Engineer: This site mixes greasy side chains with charged ones, mostly arginines, so a binder has to cover the former without stranding the latter. The target is ribosomal RNA small subunit methyltransferase G from Sphingomonadaceae, and the binder is a 68-residue minibinder.

Target: MSEDEARAWLKAQLDVSRETLVRLESLVELVTAESQQQNLIAASTLPTIWDRHVVDSAQLLTLAPAGVGSWLDLGSGAGFPGMVVAAIARSIEMVLVESRRKRIDFLSHVAATLGVSDRVTIAGSRLELIATRPFDVVSARAFAPLDRLLPLAARFSTPKTVWLLPKGRGAASELAAARSSWQGDFRIVASVTDPDAAIIVARNVQPKGRR

Starting binder: MKKKYLFIDEENPPRWITKEEVKEALKKKLEKGFEIVMETEELILLSRTDEEGFNIYPMIHIEDEDDE

Predicted complex (target, then binder):
Amino acid sequence: MSEDEARAWLKAQLDVSRETLVRLESLVELVTAESQQQNLIAASTLPTIWDRHVVDSAQLLTLAPAGVGSWLDLGSGAGFPGMVVAAIARSIEMVLVESRRKRIDFLSHVAATLGVSDRVTIAGSRLELIATRPFDVVSARAFAPLDRLLPLAARFSTPKTVWLLPKGRGAASELAAARSSWQGDFRIVASVTDPDAAIIVARNVQPKGRR
Amino acid sequence: MKKKYLFIDEENPPRWITKEEVKEALKKKLEKGFEIVMETEELILLSRTDEEGFNIYPMIHIEDEDDE
Repeated sequence: MSEDEARAWLKAQLDVSRETLVRLESLVELVTAESQQQNLIAASTLPTIWDRHVVDSAQLLTLAPAGVGSWLDLGSGAGFPGMVVAAIARSIEMVLVESRRKRIDFLSHVAATLGVSDRVTIAGSRLELIATRPFDVVSARAFAPLDRLLPLAARFSTPKTVWLLPKGRGAASELAAARSSWQGDFRIVASVTDPDAAIIVARNVQPKGRR
Repeated sequence: MKKKYLFIDEENPPRWITKEEVKEALKKKLEKGFEIVMETEELILLSRTDEEGFNIYPMIHIEDEDDE
């Protein structure tokens, strides 16, 4: 969608306030400026950042369960999707996992600038070193193939946890590969930003066992 | 080939263990009612359901020893 349509989408679909829109504008400005210093997002997507990154992140809120209190975002990078979600949904405790120091420092600066540091934690280490606890939502964009992600992250989930996993054209094949070892309620939802992209939505995810 | 082993469980912070310690760690978890539910070249994943119905997933992550 166009950049103007993306902004209209946020108001129409998520009823974002003027204050939230200002917060998202600040995020976009920070990412744009920092992208000149490090590789945060593909430079070709800077002119379409509201569609390709902001709406692409925010649409996960339309798939999240009611009453989400805790959210784990794996490999957050420039803050997509997790920082966008935190900017919009004020009641969510957000944990962003990122291991690269420049990314960690940037995300910390963003959280402070947006005034969300009280509800956003940057877990600045590799995923394997993050203390186990449950989350209501687990998200990851471009972190790992599904069959490698699930064993690394299952310890953060309960039967009620919803996995929200943006994927490209390979969503169906990744799901098929993962289902050889994993059971649960899986569905593939079309992305609102890209007709060739999808979101894997999963619940009650657990291993099938050694049979 | 040189491997290193990161043990992640419900009782302790993640820690590096030796190849010999892998056998003892697995033995202790199996004695506590855990089952091995996945075993690949990259990881060993265990599972047990607690009294409240939640699954507990101890893991041994297997990595190539870094040459640098």

Analyst: Every structure and binding effect here comes from prediction, not measurement. Each round builds on the best design so far and is compared with it.

Engineer: The first substitution is E63R. The binder's Glu63 forms a salt bridge with target Arg126. Would the variant be predicted to hold on more firmly?

Analyst: No, far less firmly. Arg63 pairs with target Glu128 but sits beside Arg126, and repulsion there probably contributes. Binder contacts with target Arg148 and Leu152 also disappear, so Glu63 stays.

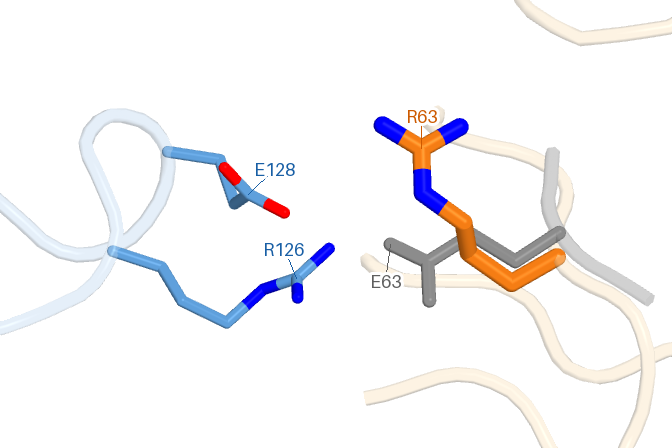
E63R near target Arg126 and Glu128, with the old side chain gray, the new one orange and target residues blue. Here and below, any dashes link polar atoms that lie close in one sampled model; the description keeps to bonds found in a majority of the models.

Engineer: Binder Met38, on the second strand, lies against target Pro151 and Trp182. Is M38A a predicted gain, loss or neutral?

Analyst: A large loss, with no reliable bound structure. Alanine presumably cannot reach the two rings that methionine's long, flexible side chain covers.

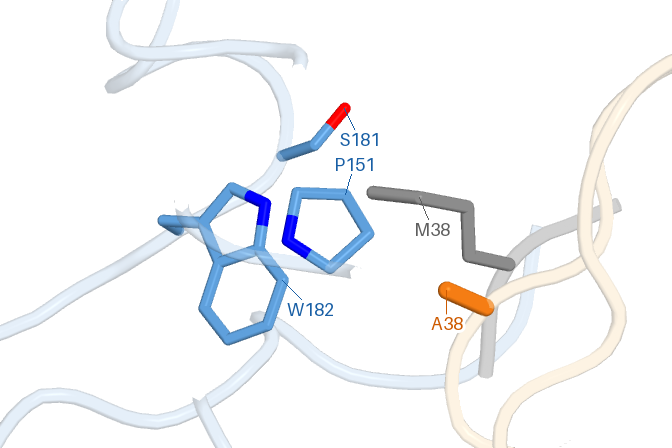
M38A with target Pro151, Ser181 and Trp182.

Engineer: Asn12, in a binder loop, has no lasting target contact. Does N12G improve predicted affinity?

Analyst: No, it holds steady. Glycine makes no lasting contact either, which suggests this side chain matters little. The starting design remains the reference.

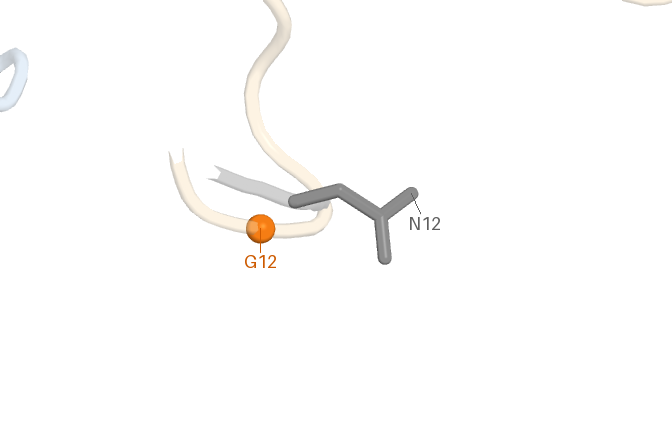
N12G, with no target residue near enough to draw.

Engineer: Binder Glu39 forms a salt bridge with target Arg210. Should I prioritize E39D?

Analyst: There is no particular reason to, as predicted binding is about the same. The shorter aspartate loses the bridge, so that pairing seems dispensable. The substitution is not kept.

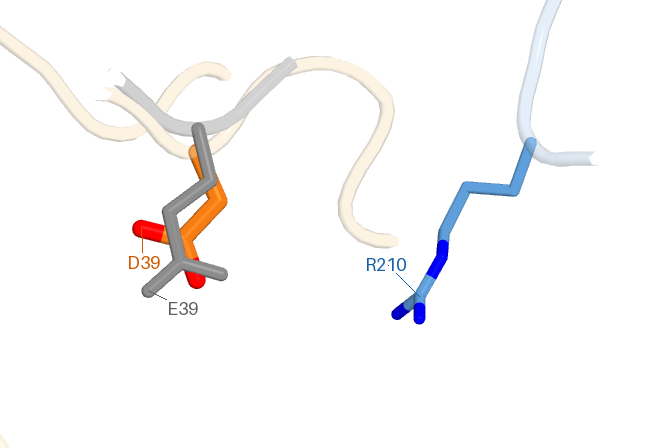
E39D with target Arg210.

Engineer: Met59, on the binder's fifth strand, rests on target Leu152. What would you anticipate from M59I?

Analyst: Essentially no change in modelled binding. Isoleucine only grazes target Pro151 and Arg155, while binder Ile8 picks up target Glu128, perhaps compensating. Met59 stays.

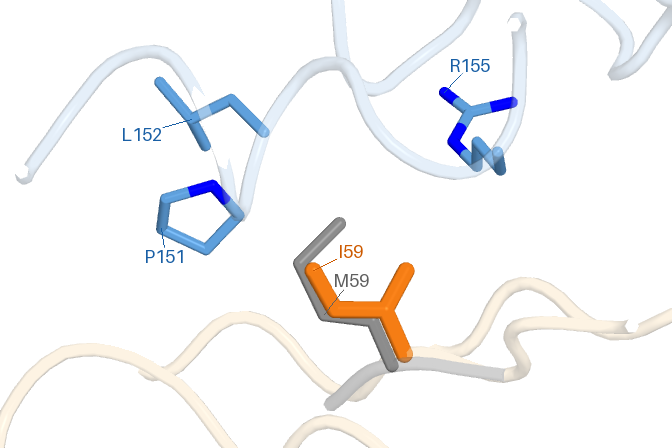
M59I with target Pro151, Leu152 and Arg155.

Engineer: This round combines I36A and V37I. Binder Ile36 brushes target Arg210, and Val37 sits against target Pro207 and Gly209. Is the predicted grip firmer?

Analyst: No, much weaker. Ala36 has no stable contact, Ile37 keeps only Pro207, and binder Met38 loses target Trp182, although Met59 gains target Arg155. The second strand may sit less well, but neither substitution can be singled out.

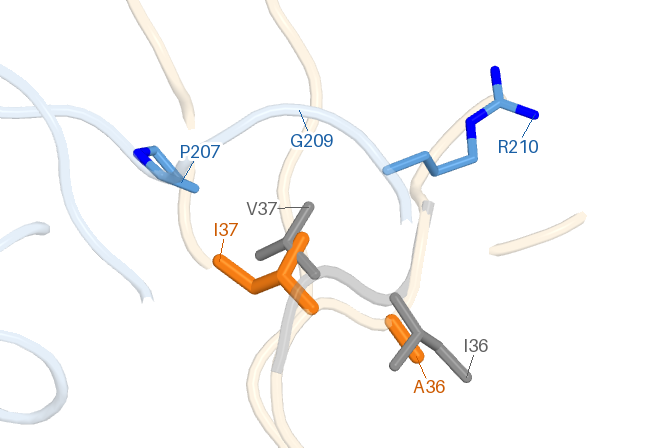
V37I and I36A with target Pro207, Gly209 and Arg210.

Engineer: V37T comes with E42L. Binder Val37 touches that same proline and glycine, and Glu42, in a loop, pairs with target Arg148. How would you label the variant?

Analyst: A predicted loss. Thr37 keeps both contacts, and Leu42 leans on Arg148 without a salt bridge. The cost could come from the missing charge, the hydroxyl on a nonpolar contact, or both.

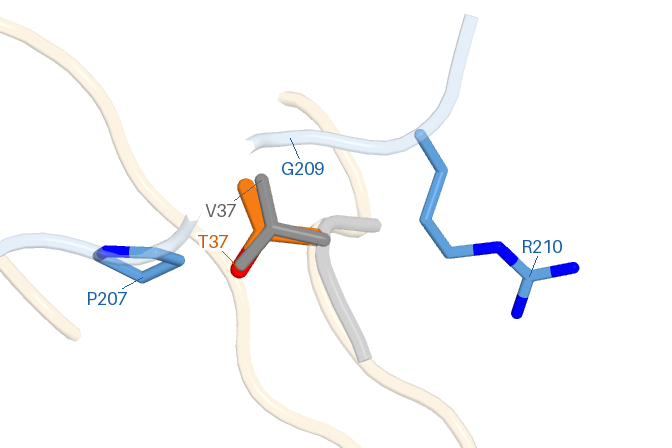
V37T with target Pro207, Gly209 and Arg210.

Engineer: His61, on the binder's fifth strand, lies against target Glu128. Does H61K improve computed affinity?

Analyst: Yes, it improves. Lys61 forms a salt bridge with Glu128 and lays its chain against target Leu152, while binder Ile8 also reaches Glu128. These contacts apparently outweigh the like charges now close together, Lys61 with target Arg126 and binder Glu63 with Glu128. This becomes the best design so far.

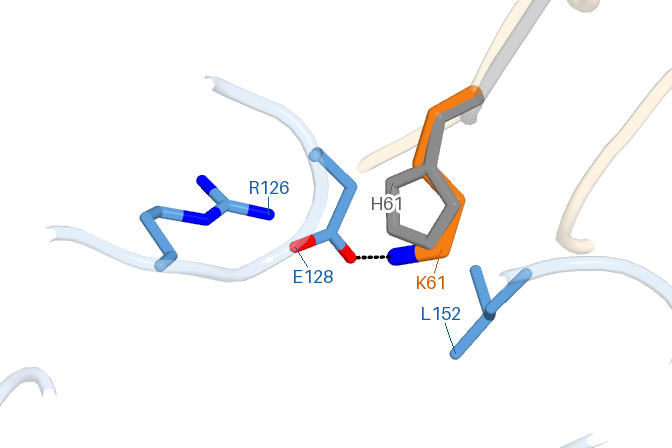
H61K with target Arg126, Glu128 and Leu152.

Engineer: Binder Leu43, on the third strand, covers target Pro151. Does L43Y deserve priority?

Analyst: Not particularly, since predicted binding barely moves. Tyrosine covers Pro151 too. Nearby contacts shuffle, with binder Met59 gaining that proline and Leu45 losing it, so the larger ring seems merely tolerated. Leu43 stays.

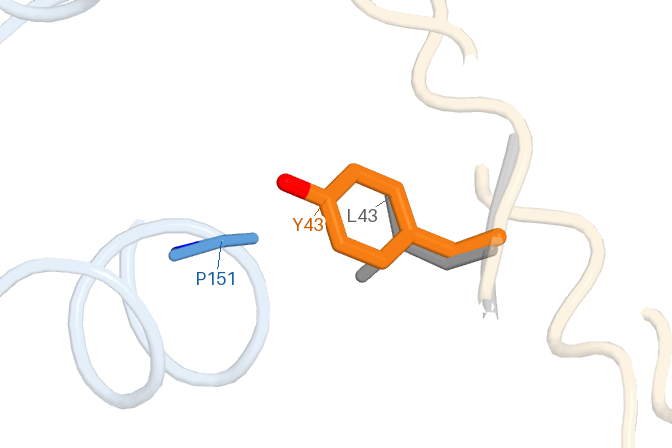
L43Y with target Pro151.

Engineer: Binder Leu45 nestles against target Pro151 and Trp182, while Arg48 has no persistent contact. What do you expect from L45E with R48K?

Analyst: A steep predicted decline, without a trustworthy bound arrangement. Burying a carboxylate against nonpolar rings is the likelier cause, though the pair does not isolate it.

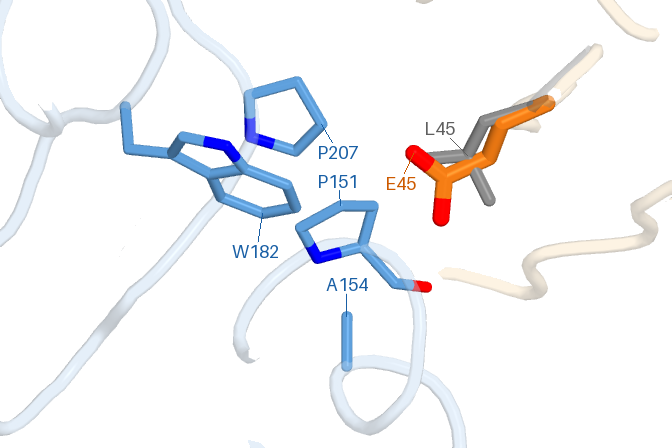
L45E, overlaid on the earlier design's pose, with target Pro151, Ala154, Trp182 and Pro207.

Engineer: Next is I8L with T49V. Ile8, on the binder's first strand, contacts target Glu128 and Arg155, and binder Thr49 hydrogen-bonds to target Arg210. Would the modelled hold be tighter?

Analyst: No, far looser. Leu8 keeps Glu128 but loses Arg155, and Val49, lacking a hydroxyl, loses Arg210. This round alone cannot apportion the damage.

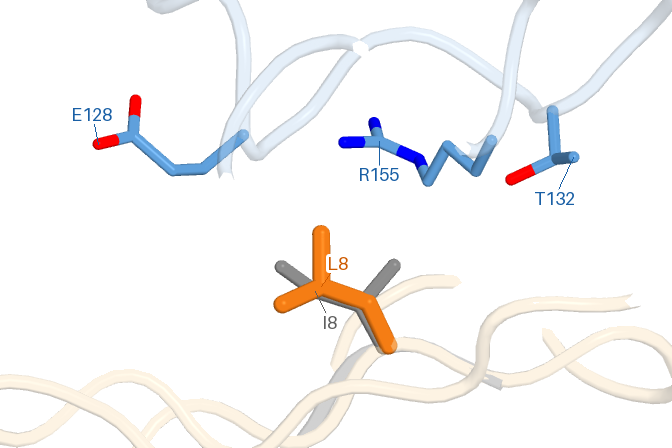
I8L with target Glu128, Thr132 and Arg155.

Engineer: Binder Glu42 now only skims target Arg148, and Leu45 still meets target Pro151 and Trp182. Is E42V with L45V a gain, a loss or neutral?

Analyst: A large predicted loss, and the binder has no dependable placement. Valine may be too short to fill the space at position 45, although E42V could contribute.

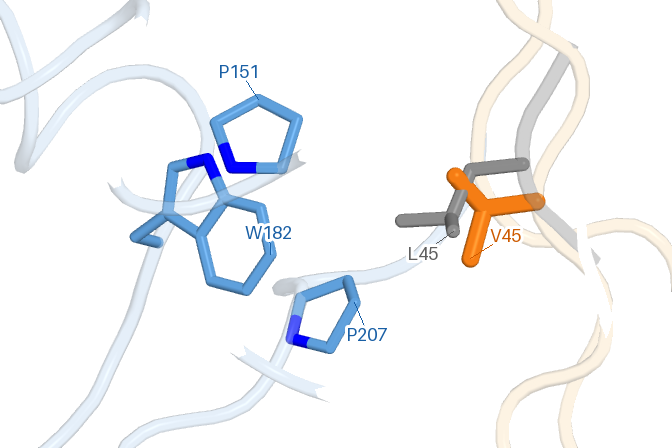
L45V with target Pro151, Trp182 and Pro207.

Engineer: Tyr57, in a binder loop, lies across target Ala154, Arg155 and Pro207. Does Y57F raise predicted affinity?

Analyst: No, it drops. Phenylalanine touches the same residues, so the contacts do not explain it. The hydroxyl seems to matter, but its role is unclear.

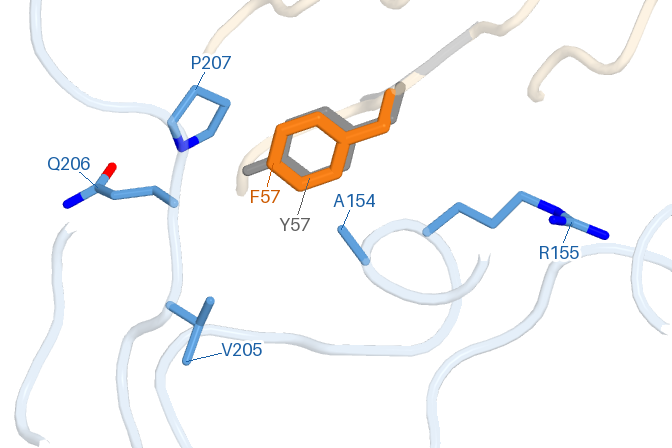
Y57F with target Ala154, Arg155, Val205, Gln206 and Pro207.

Engineer: Binder Pro14 rests on target Leu129 from a loop, and Leu45 on target Pro151 and Trp182. Should I prioritize P14L with L45F?

Analyst: No, predicted binding falls. Both keep their contacts, and Phe45 adds target Pro207, so lost contact is not the explanation. The ring might crowd the site, or the loop might miss proline's rigidity.

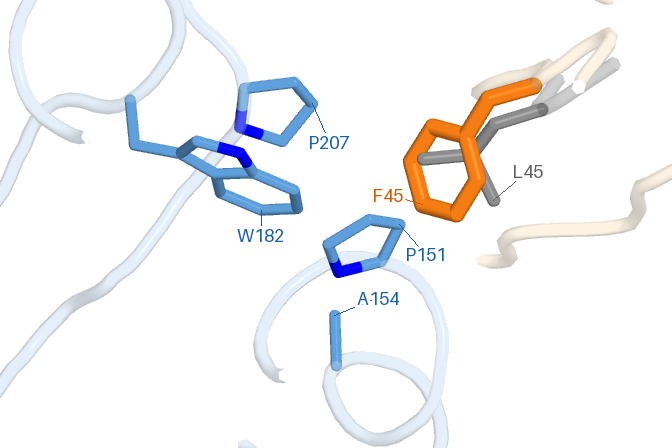
L45F with target Pro151, Ala154, Trp182 and Pro207.

Engineer: What would you anticipate from I8L alone, starting from binder Ile8 against target Glu128 and Arg155?

Analyst: A large decline in computed binding. Leucine again keeps only Glu128, so this substitution could by itself account for the earlier result with T49V. The two residues are isomers, which suggests that isoleucine's branching near the backbone suits the contact with Arg155.

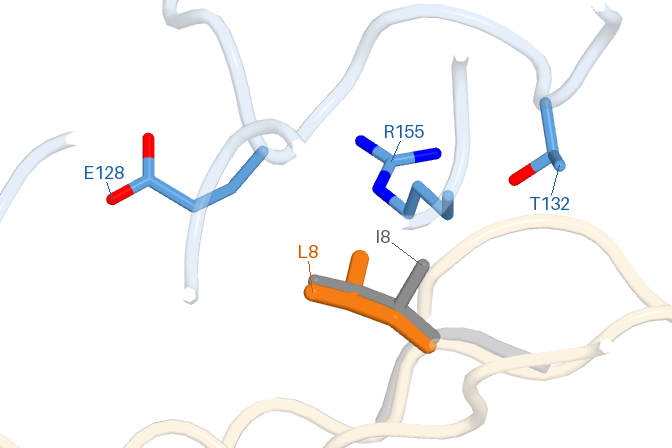
I8L with target Glu128, Thr132 and Arg155.

Engineer: S47V comes with F54N. Ser47, on the binder's third strand, hydrogen-bonds to target Arg210, and Phe54, on the fourth, covers target Thr158 and Pro159. Would this variant be predicted to hold more firmly?

Analyst: Yes, more firmly. Val47 lies against Arg210, binder Glu35 gains a salt bridge to it, and Asn54 hardly reaches Thr158 and Pro159. Arginine offers a greasy stem as well as a charged tip, and engaging both may help, but neither substitution earns the credit alone. Both join Lys61 in the best design so far.

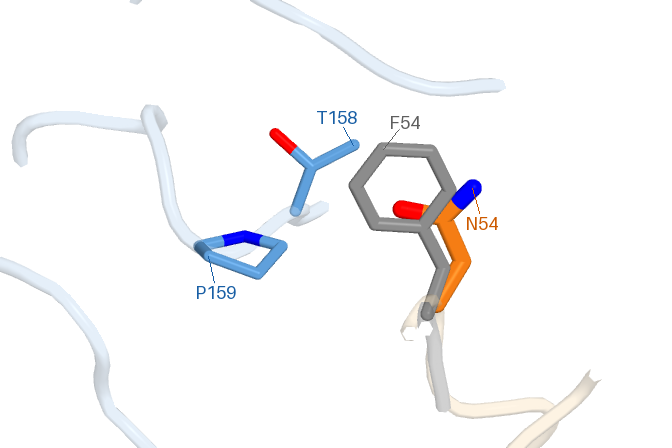
F54N with target Thr158 and Pro159.

Engineer: Binder Val47 now rests on target Arg210, while Lys61 pairs with target Glu128, touches Leu152 and sits near Arg126. How do you label V47P with K61H?

Analyst: A large predicted loss, leaving no credible bound structure. Proline lacks the backbone amide hydrogen used in strand pairing and may disrupt the sheet. Histidine also reverses an earlier gain, so both could contribute.

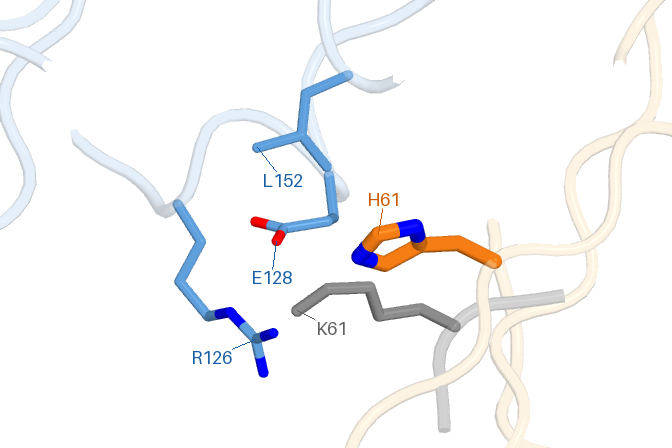
K61H, overlaid on the earlier design's pose, with target Arg126, Glu128 and Leu152.

Engineer: Binder Thr49, on the third strand, still hydrogen-bonds to target Arg210. Does T49I improve modelled affinity?

Analyst: No, it drops. Isoleucine makes no lasting contact, and binder Asn55 loses its hydrogen bond to target Gln206. Valine also lost Arg210, which points to the value of threonine's hydroxyl.

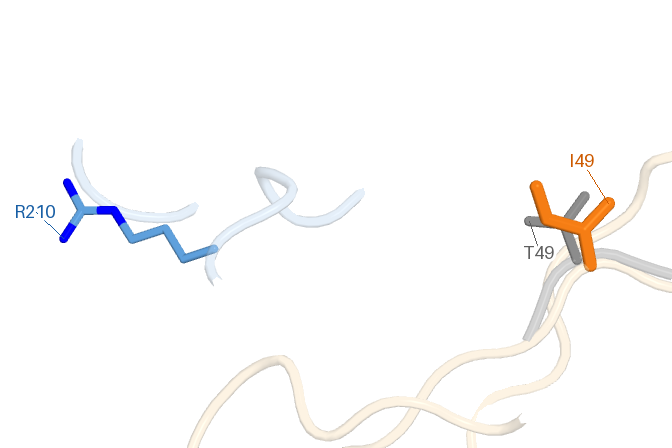
T49I with target Arg210.

Engineer: Which design is best overall?

Analyst: The one carrying S47V, F54N and H61K. It is predicted to bind better than the start, with a confidently modelled interface.

Final binder: MKKKYLFIDEENPPRWITKEEVKEALKKKLEKGFEIVMETEELILLVRTDEEGNNIYPMIKIEDEDDE

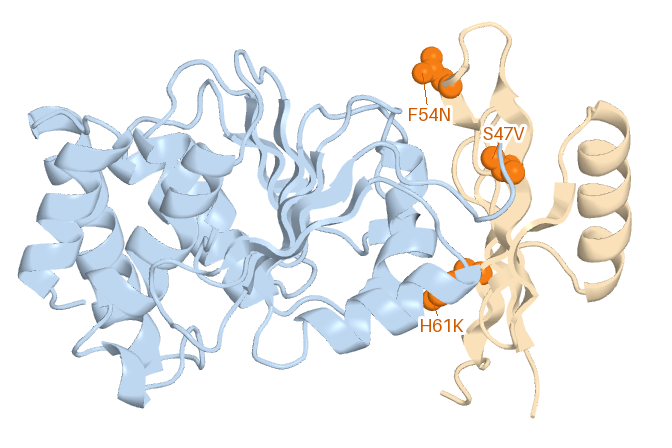
The final complex, with the target pale blue, the binder pale orange and side chains that differ from the start as orange spheres.

Engineer: What does this target want from a binder?

Analyst: The predictions favor a closely fitted nonpolar center. Binder Met38 and Leu45 cover target Pro151 and Trp182, Ile8 reaches target Arg155, and Tyr57 spans target Ala154, Arg155 and Pro207. Binder positions 12, 39, 43 and 59 tolerate the substitutions tried.

Around that center, they favor matched charges: binder Lys61 for target Glu128, and binder Glu63 for target Arg126. Target Arg210 suits a mixed setting, with the binder's Glu35 supplying an acid, Thr49 a hydroxyl and Val47 a nonpolar surface, though Val47 gains only in company with Asn54.

The predictions argue against shrinking Met38, reshaping Ile8, removing the hydroxyl from Tyr57 or Thr49, and reversing the charge at position 63. Paired substitutions also suggest leaving Val37 and Leu45 alone and keeping proline out of the third strand.